Interviewer: The target is a DUF1801 domain-containing protein from Gordonia sp. X0973.

Target sequence: MAKTRPTGESVTDFIASIANARRRADTSTAVEMFRSVTGARPEMWGPSIIGFGRNPYTTADGAEHDWFTVGLSPRRQALTLYGISEAAHADLLDRLGPHTTGKGCLYVKNLADVDEEVLRRLVEISWRENDDAATTT

Starting minibinder: NVDIDELTDDELFLYRIRIGDERGDELERENPGMSPHDMDKIIQIVAHEKMEMVDAELDRREAARAQ

This is the structural model for those sequences.
């Protein structure tokens, strides 16, 4: 039984542990961007997800899930960005630059190839629409 | 179902994306009035176990290459 949960592990140590230098630099840049936009402290969720904020959800079966509002995870094939809705922000995604989308996830291979202002805006909109304060009232 | 042992790393990445998309299609059918933001969050929560299977396999392969 393995729900992804906040672990208390050091985000700084996790970033330092990333072997690939490009991925490590992109992860550090993305964490600083997410922190700046959200004002939230980064937290490790499970072994590899860096989450910002708390946005729990109760599914239709009554199960309660702890979750973050926005987050990111450095994966081998791409930097995975969580909480950015592709359906709600298609115009911004069209301007972002190279990326791959799946439901619930946005994938970027190299941050240098995308428009950082567009990415910042995507994070900002996603954060404001799903802010923990708005959810937990 | 898909035998992840036979997939290349790139095929596993595409499969990871497909897992999320298939789950999202199911959720949209089951919950047609749900907001896009809630849909994306729930997809992350409910598809996570299958995505972790793919991630664990990629991690295992990376560890094997290191040793």
């Amino acid at each position: 039984m393995a729900k992804t949960r906040p672990t208390g592990e050091s985000v700084t140590d996790f970033i330092a542990s990333i072997a690939n230098a490009r991925r490590r630099a992109d992860t550090s840049t993305a964490v600083e961007m997410f922190r700046s936009v959200t004002g939230a402290r980064p937290e490790m969720w499970g072994p590899s997800i860096i989450g910002f904020g708390r946005n729990p959800y109760t599914t239709a079966d009554g199960a309660e899930h702890d979750w973050f509002t926005v987050g990111l995870s450095p994966r081998r094939q791409a930097l995975t960005l969580y909480g950015i809705s592709e359906a709600a922000h298609a115009d911004l995604l069209d301007r972002l630059g190279p990326h791959t989308t799946g439901k619930g996830c946005l994938y970027v291979k190299n941050l240098a190839d995308v428009d950082e202002e567009v990415l910042r805006r995507l994070v900002e909109i996603s954060w404001r629409e799903n802010d923990d304060a708005a959810t937990t009232t | 179902n898909v035998d992840i042992d036979e997939l290349t790393d790139d095929e596993l990445f595409l499969y990871r994306i497909r897992i999320g998309d298939e789950r999202g299609d199911e959720l949209e059918r089951e919950n047609p009035g749900m907001s896009p933001h809630d849909m994306d969050k729930i997809i992350q929560i409910v598809a996570h176990e299958k995505m972790e299977m793919v991630d664990a396999e990629l991690d295992r392969r990376e560890a094997a290459r290191a040793q």

Designer: Every structure and every effect on binding here is a computed prediction, not a measurement.

Interviewer: What happens when the binder takes H48D, D55N and E62D?

Designer: The design ranks far higher and becomes the parent. His48 hydrogen-bonds to the target's Thr4, whereas Asp48 sits against target Ile49 and Tyr82 and forms a salt bridge with Arg75. Farther along the second helix, position 55 trades its own bridge to that arginine for a hydrogen bond to the backbone of target Arg76, with which position 62 stays paired. An acid at 48 plausibly suits this basic patch, but the binder also shifts, and no single change can take the credit.

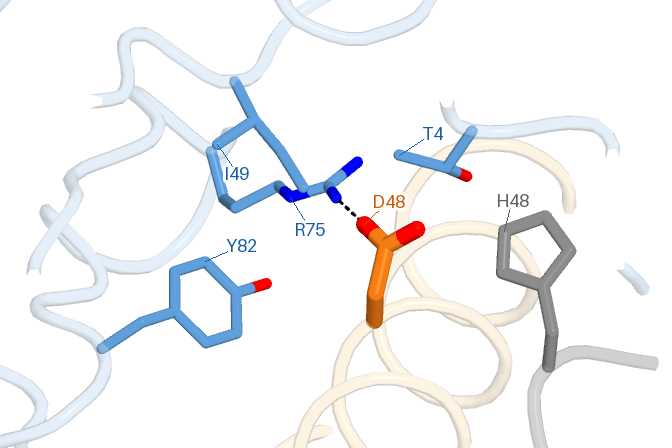
H48D near target Thr4, Ile49, Arg75 and Tyr82, with the old binder laid onto the new pose, the old side chain gray, the new orange and target residues blue. In every panel, a dashed line is a polar contact in that particular model; the description keeps to bonds found in a majority of the models.

Interviewer: With those carried forward, what about E49F, E52G and V54I?

Designer: A large predicted loss, with no reliable placement of the binder. In the parent, Glu49 touches target Met1, Glu52 pairs with target Arg75, and Val54 grazes target Gln77. Glycine removes that charge pair and may also loosen the second helix.

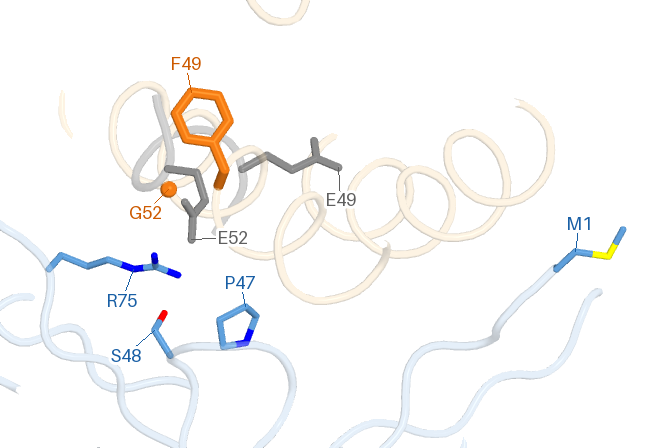
E52G and E49F with target Met1, Pro47, Ser48 and Arg75.

Interviewer: And lengthening two acids, with D38E and D62E?

Designer: That ranks far lower, and the binding position becomes uncertain. The parent's Asp38 lies against target Tyr57 and hydrogen-bonds to the backbone of Thr58, a geometry that an extra carbon could upset. Glutamate at 62 reaches target Arg76 in the starting design, so I suspect position 38 more.

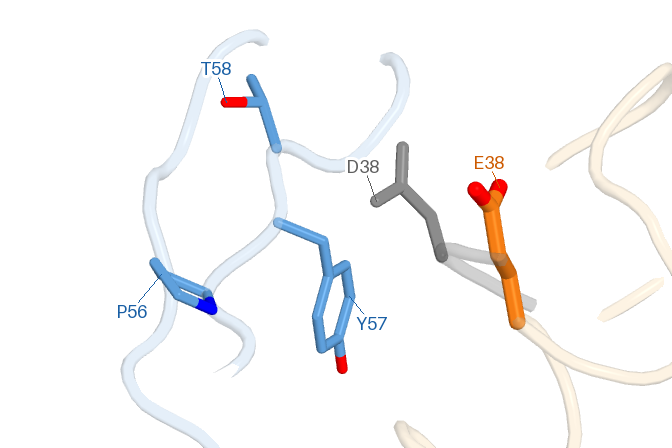
D38E beside target Pro56, Tyr57 and Thr58.

Interviewer: How do F13I, N31H and D38S fare?

Designer: By the model, this design is much less likely to bind, and no convincing complex emerges. The parent's Phe13, on the first helix, rests on target Gln77, Ala78 and Tyr107, a surface isoleucine may cover poorly. The changes at loop position 31 and at Asp38 could also contribute.

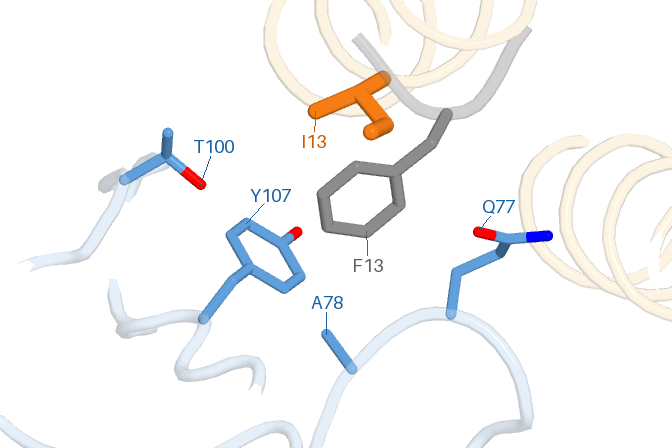
F13I among target Gln77, Ala78, Thr100 and Tyr107.

Interviewer: What do G24N and N31W do?

Designer: The predicted effect is strongly negative. The parent's Gly24 and Asn31 only brush target Lys103 and Ala60, respectively. Larger side chains might crowd the interface or disturb the binder's fold, but without a dependable structure the contacts offer no explanation.

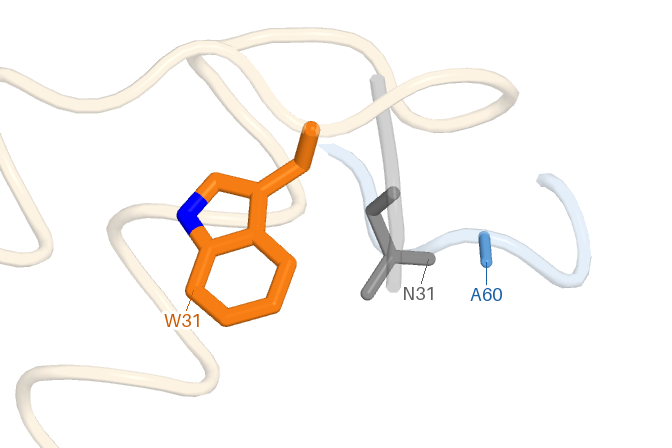
N31W near target Ala60, with the variant laid onto the parent's pose.

Interviewer: Suppose the changes are F13M and E49D.

Designer: They are expected to reduce affinity sharply, and the model cannot settle on a complex. Methionine is hydrophobic but lacks the flat ring that Phe13 sets against target Tyr107, which may matter. Shortening Glu49, which touches target Met1, is a competing explanation.

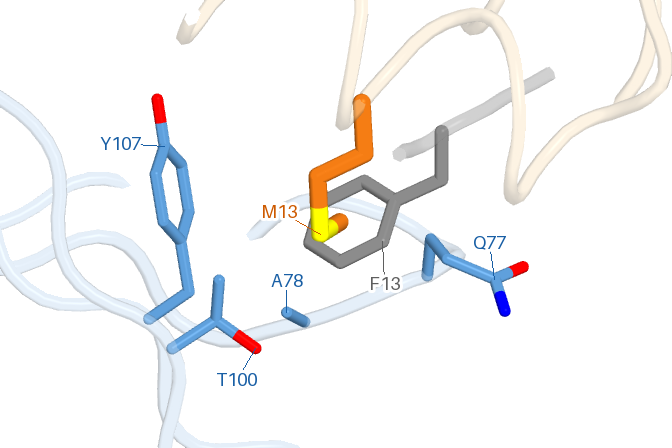
F13M with target Gln77, Ala78, Thr100 and Tyr107.

Interviewer: What about D21S with I42V?

Designer: It ranks far below the parent, with its placement in doubt. The binder's Asp21 lies along target Gly102 and hydrogen-bonds to the backbone of Lys103, while its Ile42 leans on target Tyr57. Both replacements are shorter and may not reach those partners.

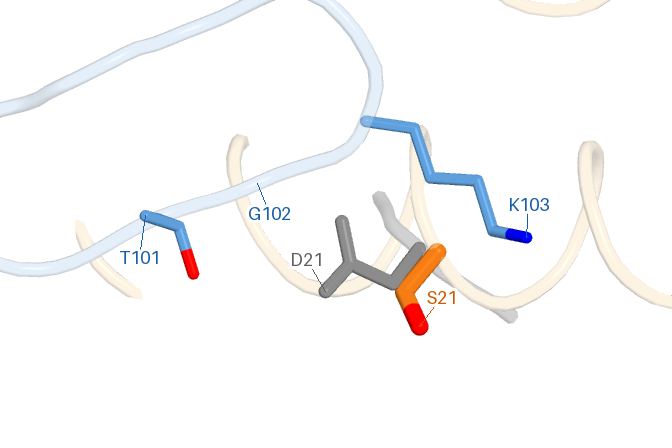
D21S beside target Thr101, Gly102 and Lys103.

Interviewer: And N31V with H37M?

Designer: The predicted loss is large, and there is no trustworthy pose. The parent's His37, early in the second helix, hydrogen-bonds to the backbone of target Pro56. Methionine's side chain cannot donate that bond, a possible cause, though valine in the loop may share the blame.

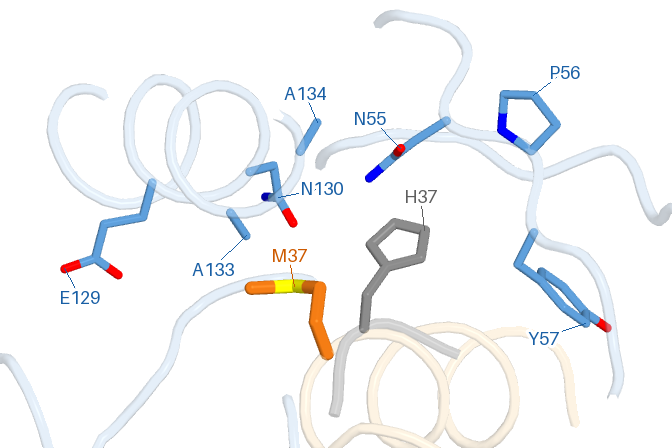
H37M with target Asn55, Pro56, Asn130 and Ala134.

Interviewer: What comes of R16F and H37N?

Designer: A predicted gain, so this becomes the parent. Asn37 keeps the backbone bond to target Pro56 and hydrogen-bonds to the target's Asn55, where histidine simply made contact. A small amide seems well matched to this polar edge. Neither residue at binder position 16 has a steady target contact, but an indirect contribution remains possible.

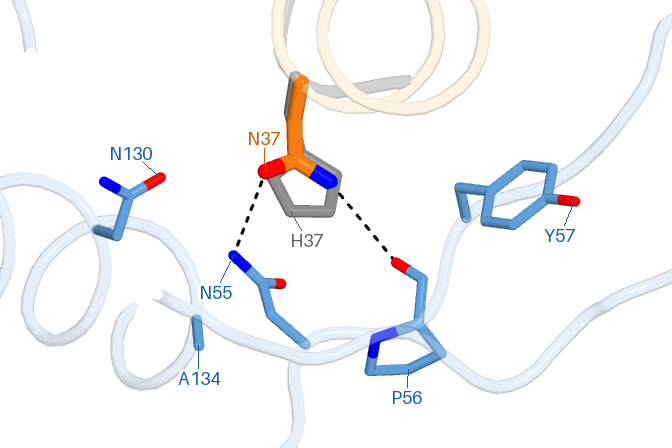
H37N with target Asn55, Pro56, Tyr57, Asn130 and Ala134.

Interviewer: On that parent, how do D9N, D48E and E52R do?

Designer: The design ranks far lower. Glu48 keeps the salt bridge to target Arg75 but loses the hydrogen bond that Asp48 makes to target Tyr82 in this parent. Arg52 brings a positive charge near that same arginine, while position 9 stays peripheral. Repulsion, a poorer fit for the longer acid, or both could be responsible.

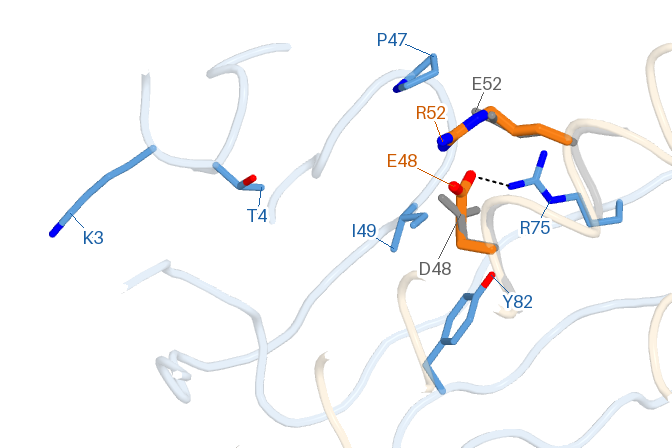
D48E and E52R near target Pro47, Ile49, Arg75 and Tyr82.

Interviewer: What about D38S paired with I45V?

Designer: The ranking hardly moves, so the parent stays. Ser38 preserves the bond to the backbone of target Thr58, and Val45 still meets target Tyr57 and Trp67. Smaller residues appear acceptable when they do the same job, which makes D38S a less likely cause of the earlier loss with F13I and N31H.

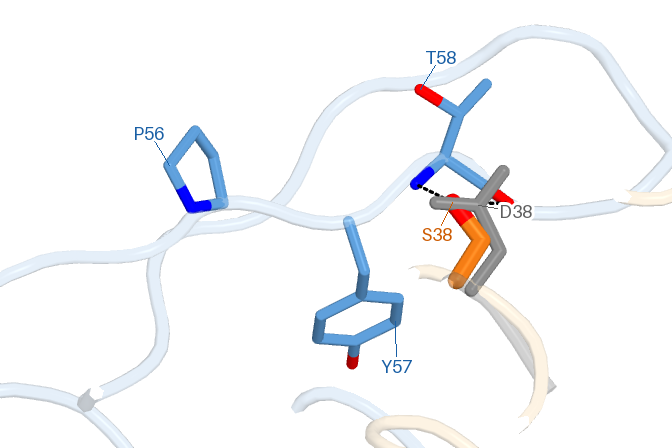
D38S beside target Pro56, Tyr57 and Thr58.

Interviewer: And D25E, I43M and L58V?

Designer: Predicted affinity is about the same, and none is kept. Glu25 touches target Lys103 without the former salt bridge, and Met43 lies against that lysine as isoleucine does. Val58 stays on target Arg76 but gives up a backbone hydrogen bond there and the contact with Gln77. These positions seem to have some latitude.

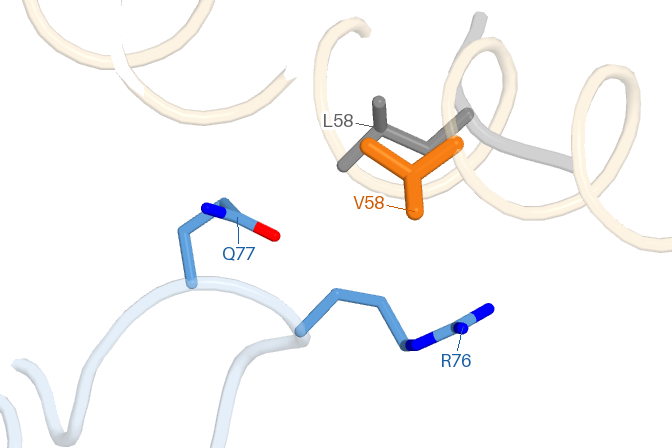
L58V next to target Arg76 and Gln77.

Interviewer: How does a design with Q44M, I45M and N55Y compare?

Designer: It is much less likely to bind, by the model. Met44 retains close contacts but loses glutamine's hydrogen bond to target Trp67. Met45 leaves target Tyr57, and Tyr55 loses the bond to the backbone of target Arg76. Added bulk apparently fails to replace these specific interactions, though the three effects cannot be separated.

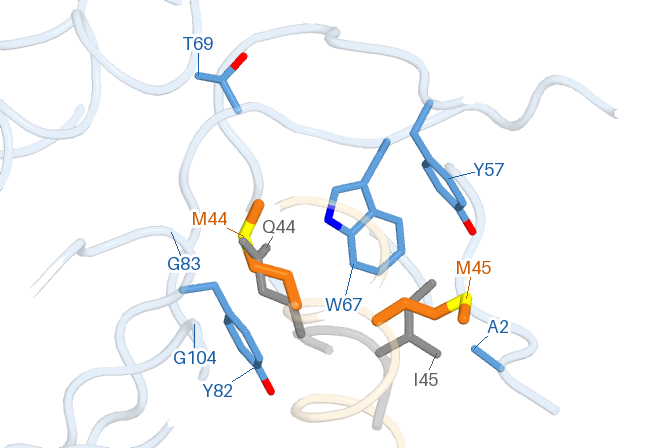
Q44M and I45M among target Tyr57, Trp67, Tyr82 and Gly104.

Interviewer: What follows from I17V and A47L?

Designer: A large predicted loss. Val17 maintains the contact with target Tyr107. Ala47 sits just within reach of target Lys103, Cys105 and Tyr107, whereas leucine presses on Cys105, and the neighboring binder Asp48 no longer rests against target Tyr82. That suggests little spare room at 47.

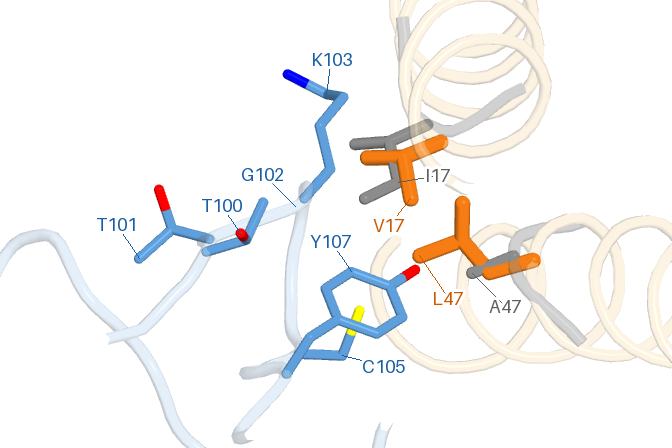
I17V and A47L near target Lys103, Cys105 and Tyr107.

Interviewer: What if F13I comes with the reversions D48H and D62E?

Designer: The predicted effect is negative. Ile13 holds on to target Gln77 but loses Ala78 and Tyr107. His48 offers target Arg75 a hydrogen bond in place of a salt bridge, while Glu62 still pairs with target Arg76. Positions 13 and 48 are therefore the likelier causes.

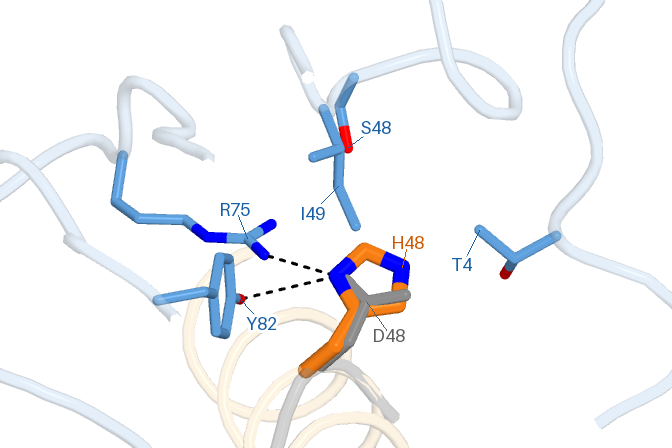
D48H with target Thr4, Ser48, Ile49, Arg75 and Tyr82.

Interviewer: And I17V together with N31H?

Designer: It ranks about level with the parent, which is retained. Val17 still reaches target Tyr107, and His31, like asparagine, only skims target Ala60. This points toward A47L in the other design containing I17V, and toward F13I in the other containing N31H.

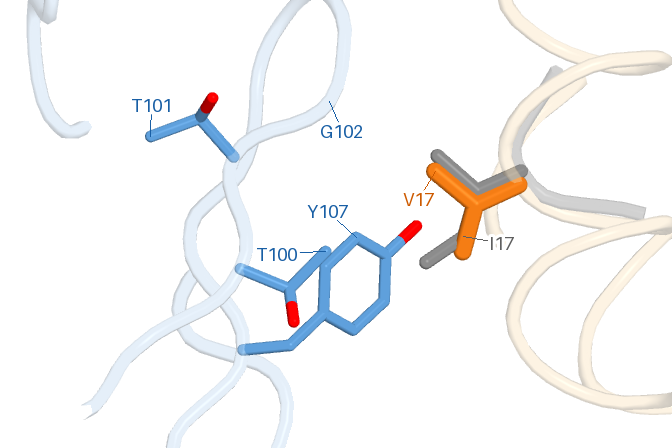
I17V beside target Thr100, Thr101, Gly102 and Tyr107.

Interviewer: How about F13I with I45V?

Designer: That pair is expected to reduce affinity. Val45 keeps its aromatic partners, but Ile13 again loses target Ala78 and Tyr107, and the binder's Asn55 comes away from target Arg76. Since I45V is tolerated alongside D38S, the missing phenyl ring is the probable cause.

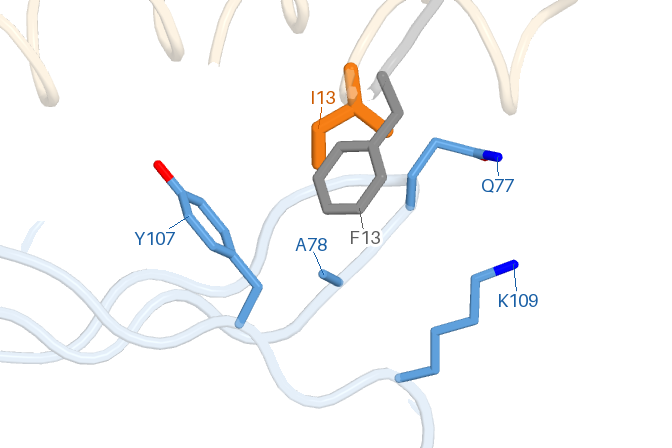
F13I with target Gln77, Ala78, Tyr107 and Lys109.

Interviewer: What do D10K and E49V give?

Designer: A far lower ranking, with no credible docking position. The parent's Asp10 hydrogen-bonds to target Gln77 and pairs with Lys109, so lysine would put like charges together. Glu49 has no consistent target partner in this parent, making the charge reversal the stronger suspect, although valine may also weaken the helix.

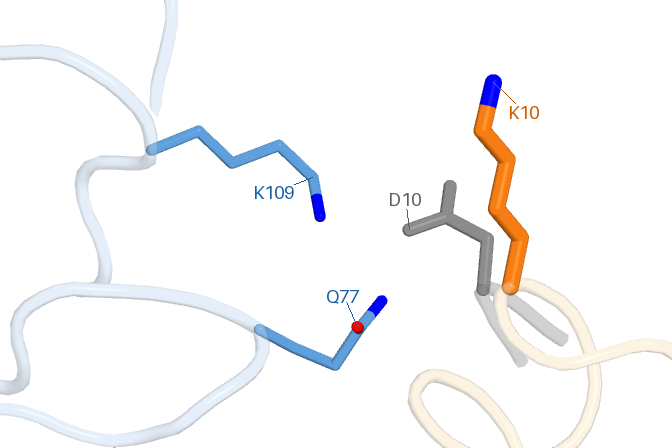
D10K near target Gln77 and Lys109, with the variant laid onto the parent's pose.

Interviewer: Which design is best overall?

Designer: The one carrying R16F, H37N, H48D, D55N and E62D. It ranks far above the start, and its interface is predicted with confidence.

Its sequence: NVDIDELTDDELFLYFIRIGDERGDELERENPGMSPNDMDKIIQIVADEKMEMVNAELDRRDAARAQ

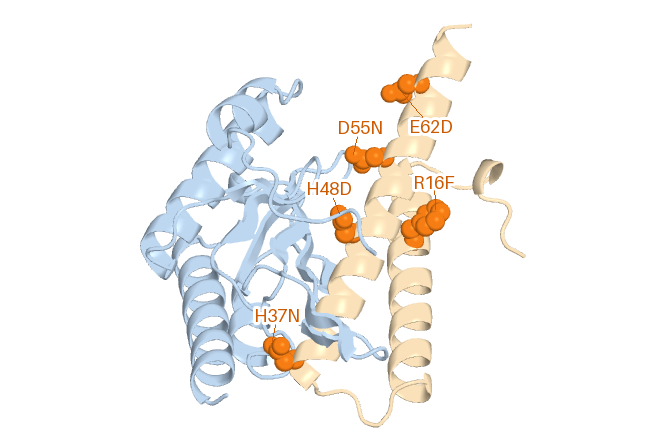
The whole final complex, with the target pale blue, the binder pale orange and side chains that differ from the start as orange spheres.

Interviewer: So what does this target want from a binder?

Designer: The predictions favor acids facing its basic residues: binder Asp48 at target Arg75, Asp59 and Asp62 at target Arg76, Asp10 at target Lys109, and Asp21 and nearby acids around target Lys103. They also favor polar side chains that can hydrogen-bond to the target's backbone, namely asparagine at binder positions 37 and 55 and aspartate or serine at 38, along with Gln44 bonding to target Trp67. For packing, they favor the ring of Phe13 against target Tyr107, and isoleucine or valine at binder positions 17 and 45.

Designs tend to rank lower when they remove that ring, enlarge Ala47, lengthen the acids at 38 or 48, swap hydrogen-bonding residues for hydrophobic ones, or place positive charges at 10 or 52. Because the changes come in groups, each of these preferences is an inference.